The target is an archaeal rRNA small subunit methyltransferase F RNA-binding PUA-like domain-containing protein.

Target sequence: MPNSRNKAKKYLEERFGVETKELTLKEISGDFWLTSSEESNLEFETEGIRAVRVMDIGLKPTTYLLQLLDDEISRNVIEVNEKEMKTLEEGGMIQRTMGKKGYIALKFQGRVIGCGLYKDELVSSRIPEGRMKELVDSF

Starting minibinder sequence: MEFDSYKEAAEALLSYARRLVEAGKVASVLIDDDESDFRVTIRGNATPEERRRLAELLAAFKEAQRR

Here is the predicted structure of the unmutated complex.
């Protein structure tokens, strides 16, 4: 019984309010990857998109996974505007009052753009720096 | 190459990667979302054309967010 995979799916369901039955997650080198198949006849992993990282402090969704889930995300998601995007791109934080600390989804213009981190009424970006720069430069 | 959603773009990318692995042309294709940028890790003998197609599919996945 793949209990670790169930924990990643339960995390996503509880933290983000999504259904995970259509997600095929495979554990590769300690992290969970979205793959086309659970079954592997090979000793080595073949293809996948990293979806949930196992960090020392807990589970972290990748920006890719959150973008795939997009409008299915109903919890721990915030909309940011252009000014806030620039602040986040520069490494700053924006002020919000949310519930439980931890990873969140960031939306811009109605679409999920990636992962953020909420702690102590502040939000910072966990979106790769190059991707953030591309988004901000397109303003 | 253009897709209506991240889901469609991801499925196209994963499907193509799976075909290359099953054909014995590559050992793995891993798309990693770390803090610096997107990347594709190819382990094996993907041809220049195959690498180009994977890059096109990744670019299409990145562009799907803009719709």
């Amino acid at each position: 019984m793949p209990n670790s995979r169930n924990k990643a799916k339960k995390y996503l369901e509880e933290r983000f309010g999504v259904e995970t039955k259509e997600l095929t997650l495979k554990e590769i080198s300690g992290d969970f990857w979205l793959t086309s198949s659970e079954e592997s006849n090979l000793e080595f992993e073949t293809e996948g998109i990293r979806a949930v990282r196992v960090m020392d402090i807990g589970l972290k969704p990748t920006t890719y996974l959150l973008q795939l889930l997009d409008d299915e995300i109903s919890r721990n998601v915030i909309e940011v505007n252009e000014k806030e995007m620039k602040t986040l791109e520069e490494g700053g934080m924006i002020q919000r009052t949310m519930g439980k600390k931890g990873y969140i989804a960031l939306k811009f213009q109605g679409r999920v753009i990636g992962c953020g981190l909420y702690k102590d009424e502040l939000v910072s970006s966990r979106i790769p720096e190059g991707r953030m720069k591309e988004l901000v430069d397109s303003f | 190459m253009e897709f209506d959603s991240y889901k469609e773009a991801a499925e196209a990318l994963l499907s193509y990667a799976r075909r290359l692995v099953e054909a014995g042309k590559v050992a793995s294709v891993l798309i990693d979302d770390d803090e610096s940028d997107f990347r594709v890790t190819i382990r094996g003998n993907a041809t220049p054309e195959e690498r180009r197609r994977l890059a096109e599919l990744l670019a299409a996945f990145k562009e799907a967010q803009r719709r």

All structures and outcomes here are computed predictions; none has been measured.

The first mutant carries S15->A in binder helix 1. The starting design has no reliable placement on the target, so the contacts of S15 are unknown. In essence, the edit leaves predicted binding where it was. The placement stays uncertain, and the starting sequence remains the working design.

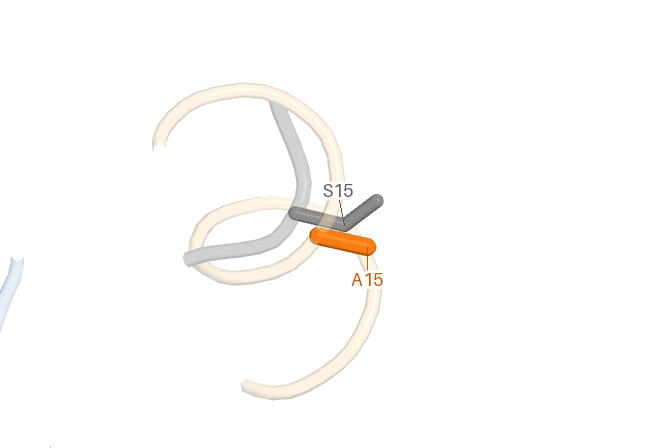
S15->A, with no target residue near enough to draw; close-ups show the old side chain in gray, the new one in orange and target residues in blue. Throughout, dashed lines are the polar contacts of just the one model drawn; the text goes by what most predictions agree on, which may be fewer bonds.

K62->D and Q65->Y alter two helix 2 residues whose partners are likewise unknown. This variant looks, in the prediction, like neither a better nor a worse binder than the working design. No definite binding mode emerges, and neither edit is kept.

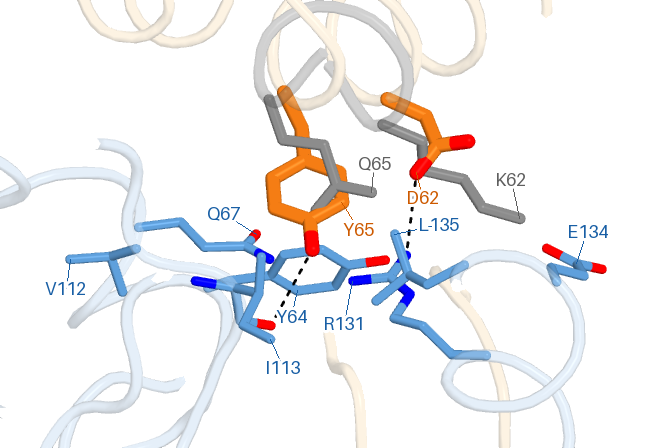
Q65->Y and K62->D, with target residues including Y64, Q67, R131 and E134.

L14->S replaces a helix 1 leucine with no assignable contacts. Per the model, binding moves downward relative to the working design, and L14 stays. Without a dependable complex, lost hydrophobic packing is only a possible reason.

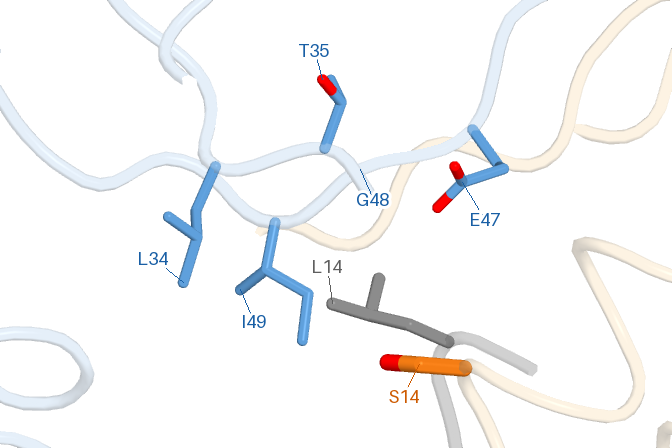
L14->S, with target L34, T35, E47, G48 and I49.

R18->N, D33->L and K62->W change helix 1, a loop and helix 2, again at residues with unknown partners. Carrying them, the binder is predicted to be about as strong as the working design. Its position remains unresolved, and all three are dropped.

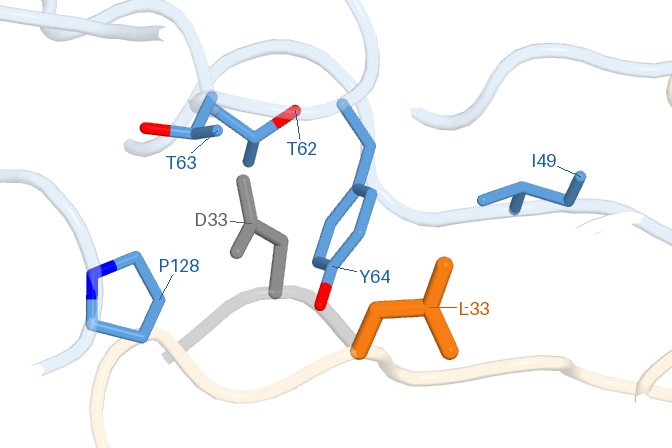
D33->L, with target I49, T62, T63, Y64 and P128.

R18->Y and I31->Y put tyrosines in helix 1 and strand 1, where the original contacts are undetermined. Should they be adopted, the target is expected to be held more weakly, so they are discarded. No trustworthy interface is available to explain the loss.

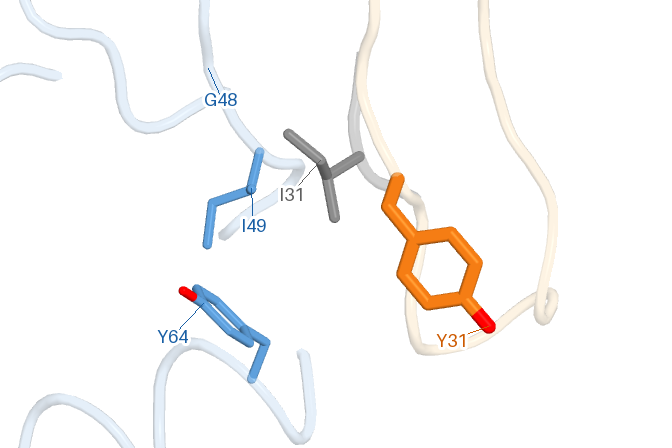
I31->Y, with target G48, I49 and Y64.

I31->V in strand 1 comes with A64->Q in helix 2; neither old residue has established contacts. Swap them in and the binder ends up stronger in the prediction, becoming the working design. It now has a defined placement: the V31 backbone hydrogen-bonds to the backbone of target G48 and R50, and the residue rests against target I49 and Y64. Binder Q64 makes no consistent target contact. The smaller valine may let strand 1 pair with the target strand, but the two edits are not tested apart.

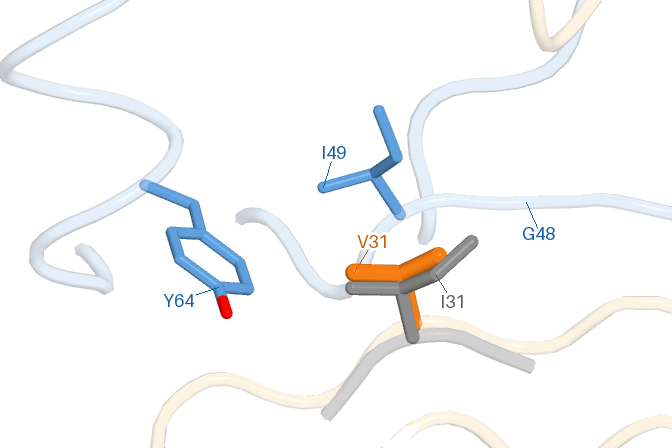
I31->V, with target G48, I49 and Y64.

V21->S changes a helix 1 valine lying against target E45 and T46. The edit pushes predicted binding sharply downward and is rejected. The binder loses its defined placement, suggesting that serine is too small or polar to supply the valine's packing.

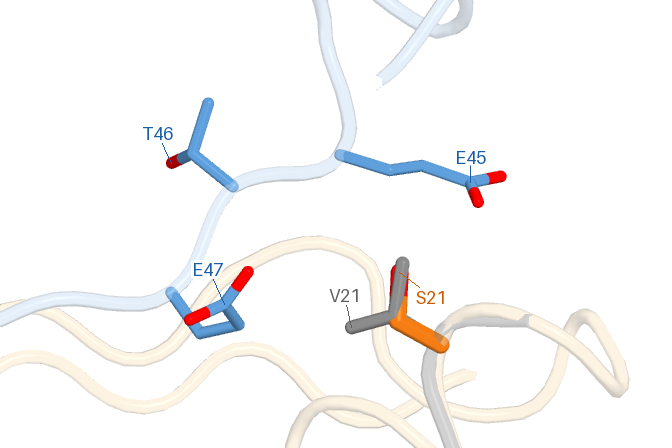
V21->S, with target E45, T46 and E47.

The next mutant combines V29->E and F61->Y. In strand 1, V29 pairs with the backbone of target T46 and G48, while F61 in helix 2 contacts target I49 and Y64. As modelled, the variant looks like a far worse binder than the working design and is dropped. It no longer docks reliably. Repulsion from target E47 or burial of the new hydroxyl could be responsible.

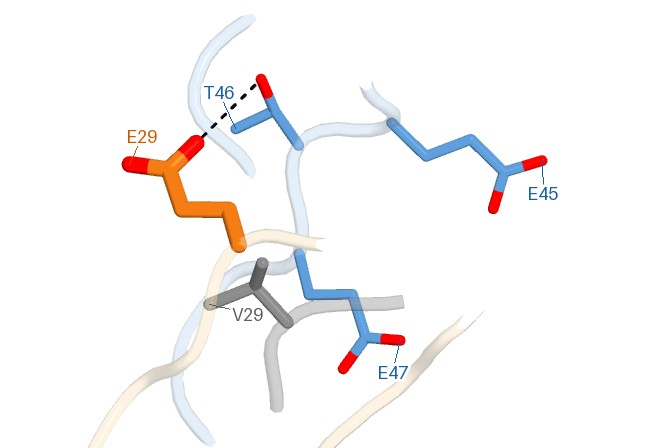
V29->E, with target E45, T46 and E47.

Y6->F removes the hydroxyl from a helix 1 ring that sits against target Y64, Q67 and L68. Per the model, binding moves strongly upward, and the edit joins the working design. F6 touches the same residues, so the contacts alone do not explain the gain. This largely nonpolar patch may prefer a ring with no hydroxyl to strip of water.

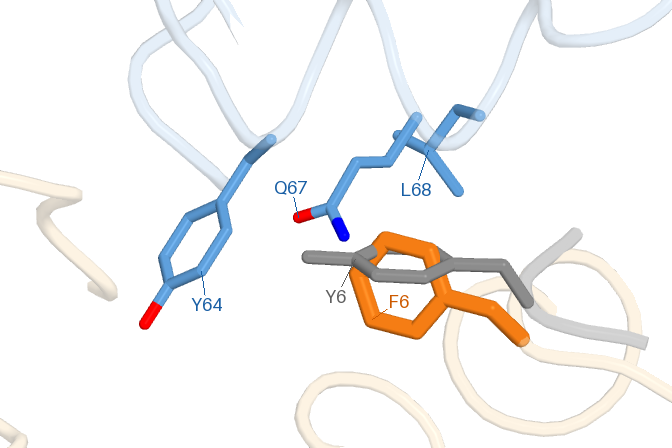
Y6->F, with target Y64, Q67 and L68.

F6->I, V29->A and D33->S come together. F6 covers target Y64, Q67 and L68; V29 pairs with the target strand and touches its E47; and loop residue D33 forms a salt bridge with target R53, hydrogen-bonds to the T63 backbone and contacts T62 and Y64. Carrying these edits, the binder is predicted to be weaker, and none is kept. I6 loses target L68, A29 loses target E47 but retains the backbone pairing, and S33 only grazes the target. Contacts also shift elsewhere, and any of the smaller side chains could contribute.

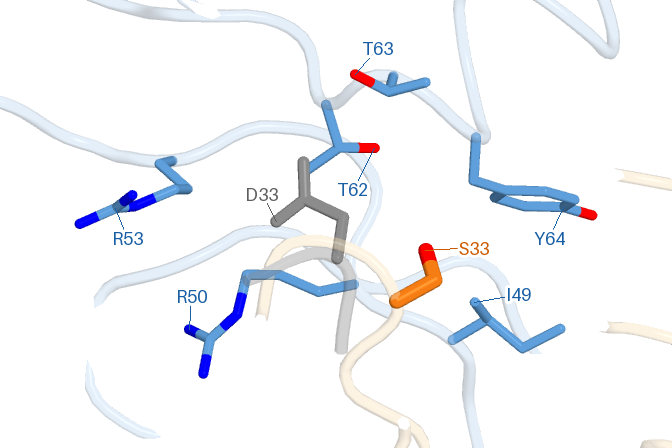
D33->S, with target residues including R53, T62, T63 and Y64.

Another mutant combines A17->S, D33->E and Q65->A. A17 in helix 1 touches target E47, D33 bridges to target R53, and Q65 in helix 2 contacts target Y64 and hydrogen-bonds to Q67. With these edits, the target is expected to be held more tightly, and all three enter the working design. S17 still touches target E47, while A65 retains target Y64 and makes backbone hydrogen bonds with target Q67 and R131. E33 bridges to both target R53 and K60, although binder D32 loses its own bridge to R53. Glutamate's longer reach plausibly helps, but its effect is not isolated.

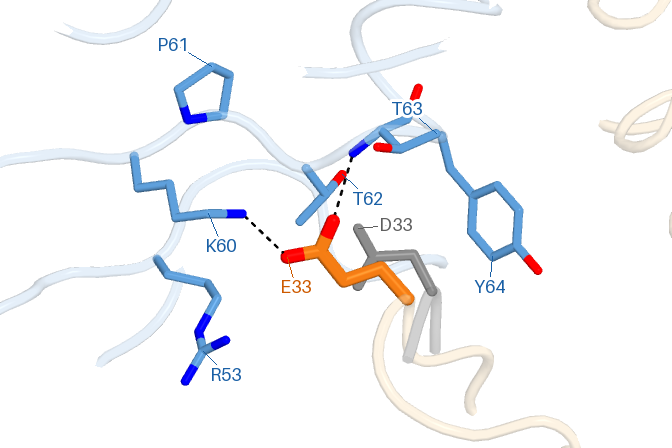
D33->E, with target residues including R53, K60 and T62.

F6->L replaces the ring on target Y64, Q67 and L68. Swap it in and the binder ends up weaker in the model, so F6 stays. L6 keeps target Q67 and L68 but misses Y64. Since isoleucine misses L68 instead, a ring seems necessary to span the patch.

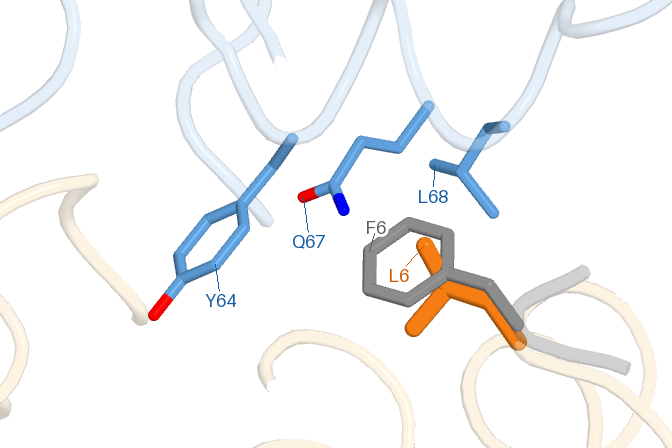
F6->L, with target Y64, Q67 and L68.

D32->T and I42->W alter a loop aspartate salt-bridged to target R50 and a strand 2 residue with no persistent target contact. Together they leave predicted binding essentially unmoved and are not retained. T32 trades the salt bridge for packing against target W33 and R50, while binder D34 picks up a bridge to R50, perhaps compensating.

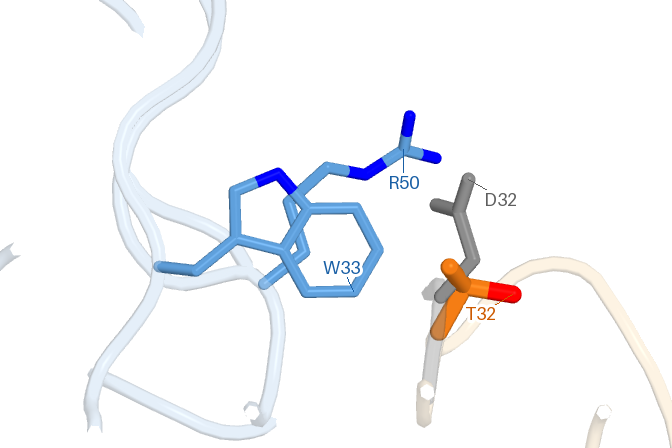
D32->T, with target W33 and R50.

V29->F enlarges the strand 1 residue whose backbone pairs with target T46 and G48. In the prediction, this variant looks like a better binder and becomes the working design. F29 keeps the same hydrogen bonds and adds no target contact itself. Elsewhere, binder L30 gains target G48, and binder E33 gains target T63 and Y64 while losing R53; some other packing is lost too. The benefit may therefore be indirect, through how the strand is seated.

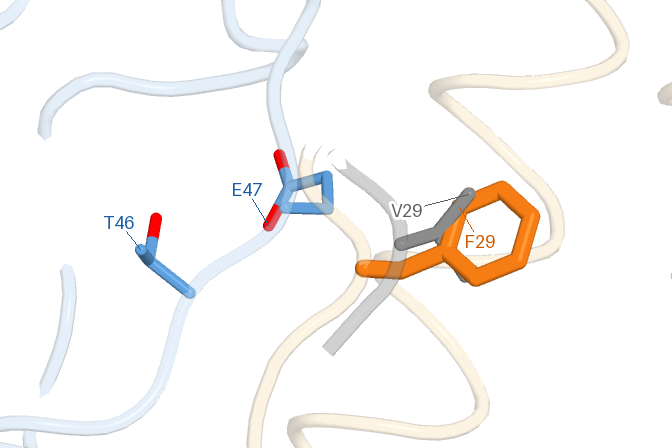
V29->F, with target T46 and E47.

D32->T is now made alone, at the aspartate bridging to target R50. Per the model, binding moves downward, and D32 stays. T32 again lies against target W33 and R50, but this time no substitute bridge from binder D34 appears, which may explain the cost.

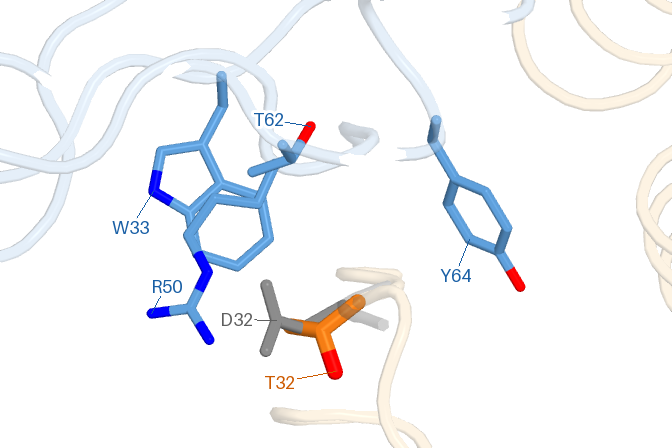
D32->T, with target W33, R50, T62 and Y64.

I42->W alone changes the strand 2 residue that has no regular target partner. Carrying it, the binder is predicted to be weaker than the working design, so it is dropped. W42 also lacks stable target contact, yet binder V21 loses target T46, L30 loses target G48, and E33 loses a hydrogen bond to target T63. The added bulk may shift the binder's fold.

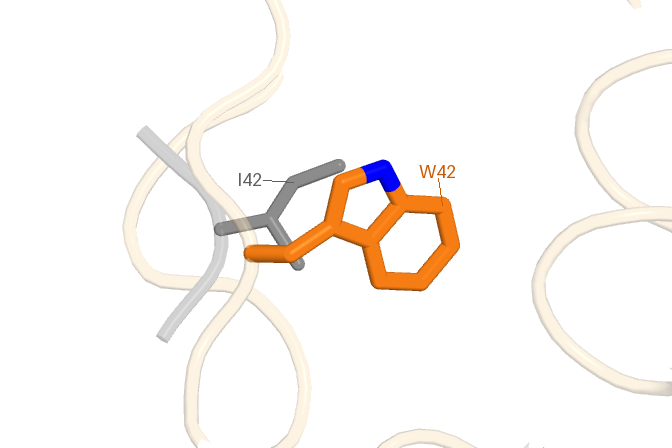
I42->W, with no target residue close enough to show.

R39->T replaces another strand 2 residue without a lasting target contact. Should it be adopted, the target is expected to be held much more weakly, so R39 stays. T39 has no steady partner either, and the contacts leave this large loss unexplained.

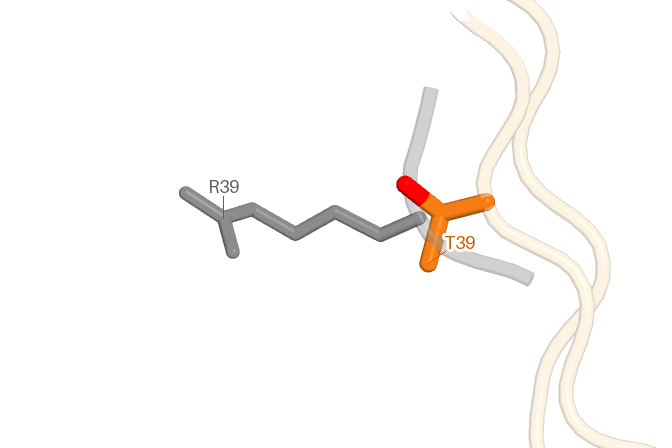
R39->T, with no target residue within drawing range.

V21->Y enlarges the helix 1 residue resting on target E45 and T46. Swap it in and the binder ends up weaker by prediction, so valine is retained. Y21 touches target T46 and hydrogen-bonds to the E45 backbone, but binder A27 loses its backbone pairing with T46 and binder R43 its salt bridge to E45. Together with the serine result, this suggests a site suited to a compact nonpolar side chain.

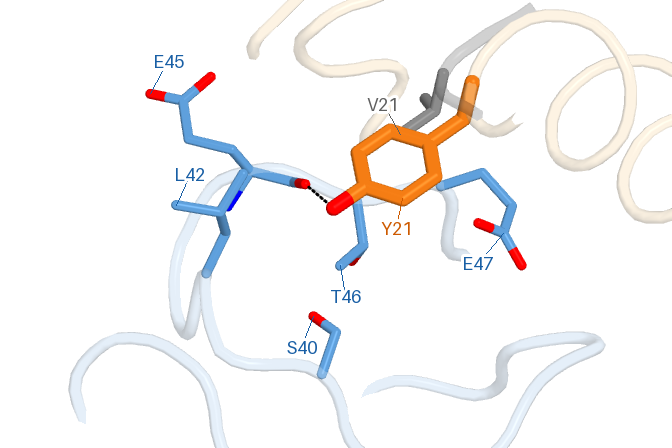
V21->Y, with target S40, L42, E45, T46 and E47.

D32->T and I42->W are paired again, now alongside F29; D32 bridges to target R50 and I42 has no consistent partner. The pair pushes predicted binding downward and is rejected. T32 contacts target W33 and R50 with no replacement salt bridge, while binder R18, V21 and L30 lose contacts with target E39, T46 and G48, respectively. The pair's earlier neutrality apparently depends on the surrounding sequence.

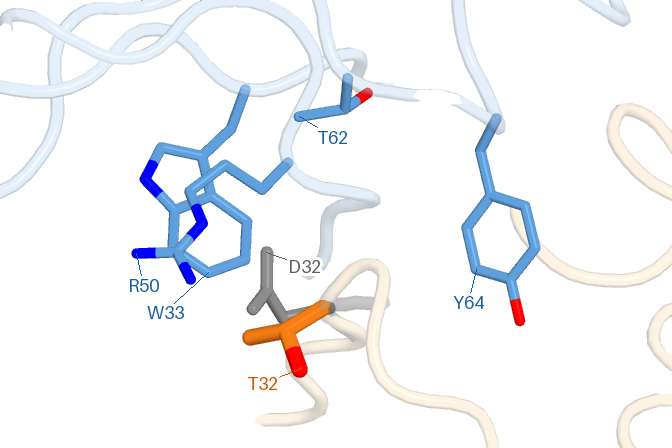
D32->T, with target W33, R50, T62 and Y64.

The best design overall carries Y6->F, A17->S, V29->F, I31->V, D33->E, A64->Q and Q65->A. It is predicted to bind far better than the start, through a confidently modelled interface.

Final sequence: MEFDSFKEAAEALLSYSRRLVEAGKVASFLVDEDESDFRVTIRGNATPEERRRLAELLAAFKEQARR

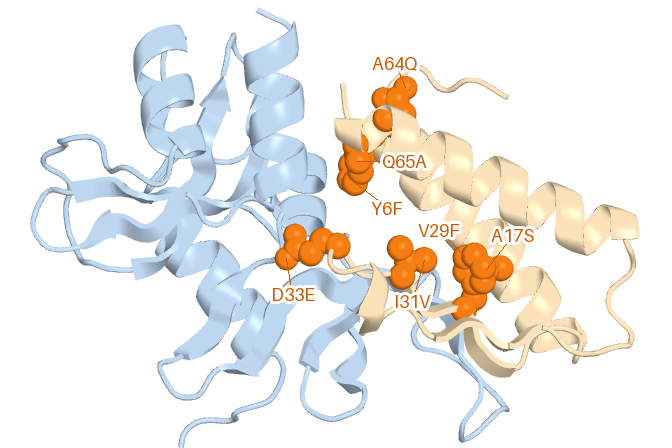
The final complex, with the target in pale blue, the binder in pale orange and side chains that differ from the start as orange spheres.

The predictions favor a binder whose residues 27, 29 and 31 pair backbone to backbone with target T46, G48 and R50, with phenylalanine at 29 and, less certainly, valine at 31. Nonpolar side chains surround this pairing: phenylalanine at 6 across target Y64, Q67 and L68, leucine at 14 against target L34 and I49, compact valine at 21 on target E45 and T46, leucine at 30 on target I28 and W33, and phenylalanine at 61 on target I49 and Y64. Complementary charges complete the modelled interface, with binder D32 and D37 meeting target R50, binder E33 meeting target K60, and binder R18 and R43 meeting target E47 and E45.

On the binder, the predictions disfavor a hydroxyl or an aliphatic replacement at 6, serine at 14, serine or tyrosine at 21, and uncompensated loss of the charge at 32. They also caution against tryptophan at 42 and especially threonine at 39, even though neither position steadily touches the target.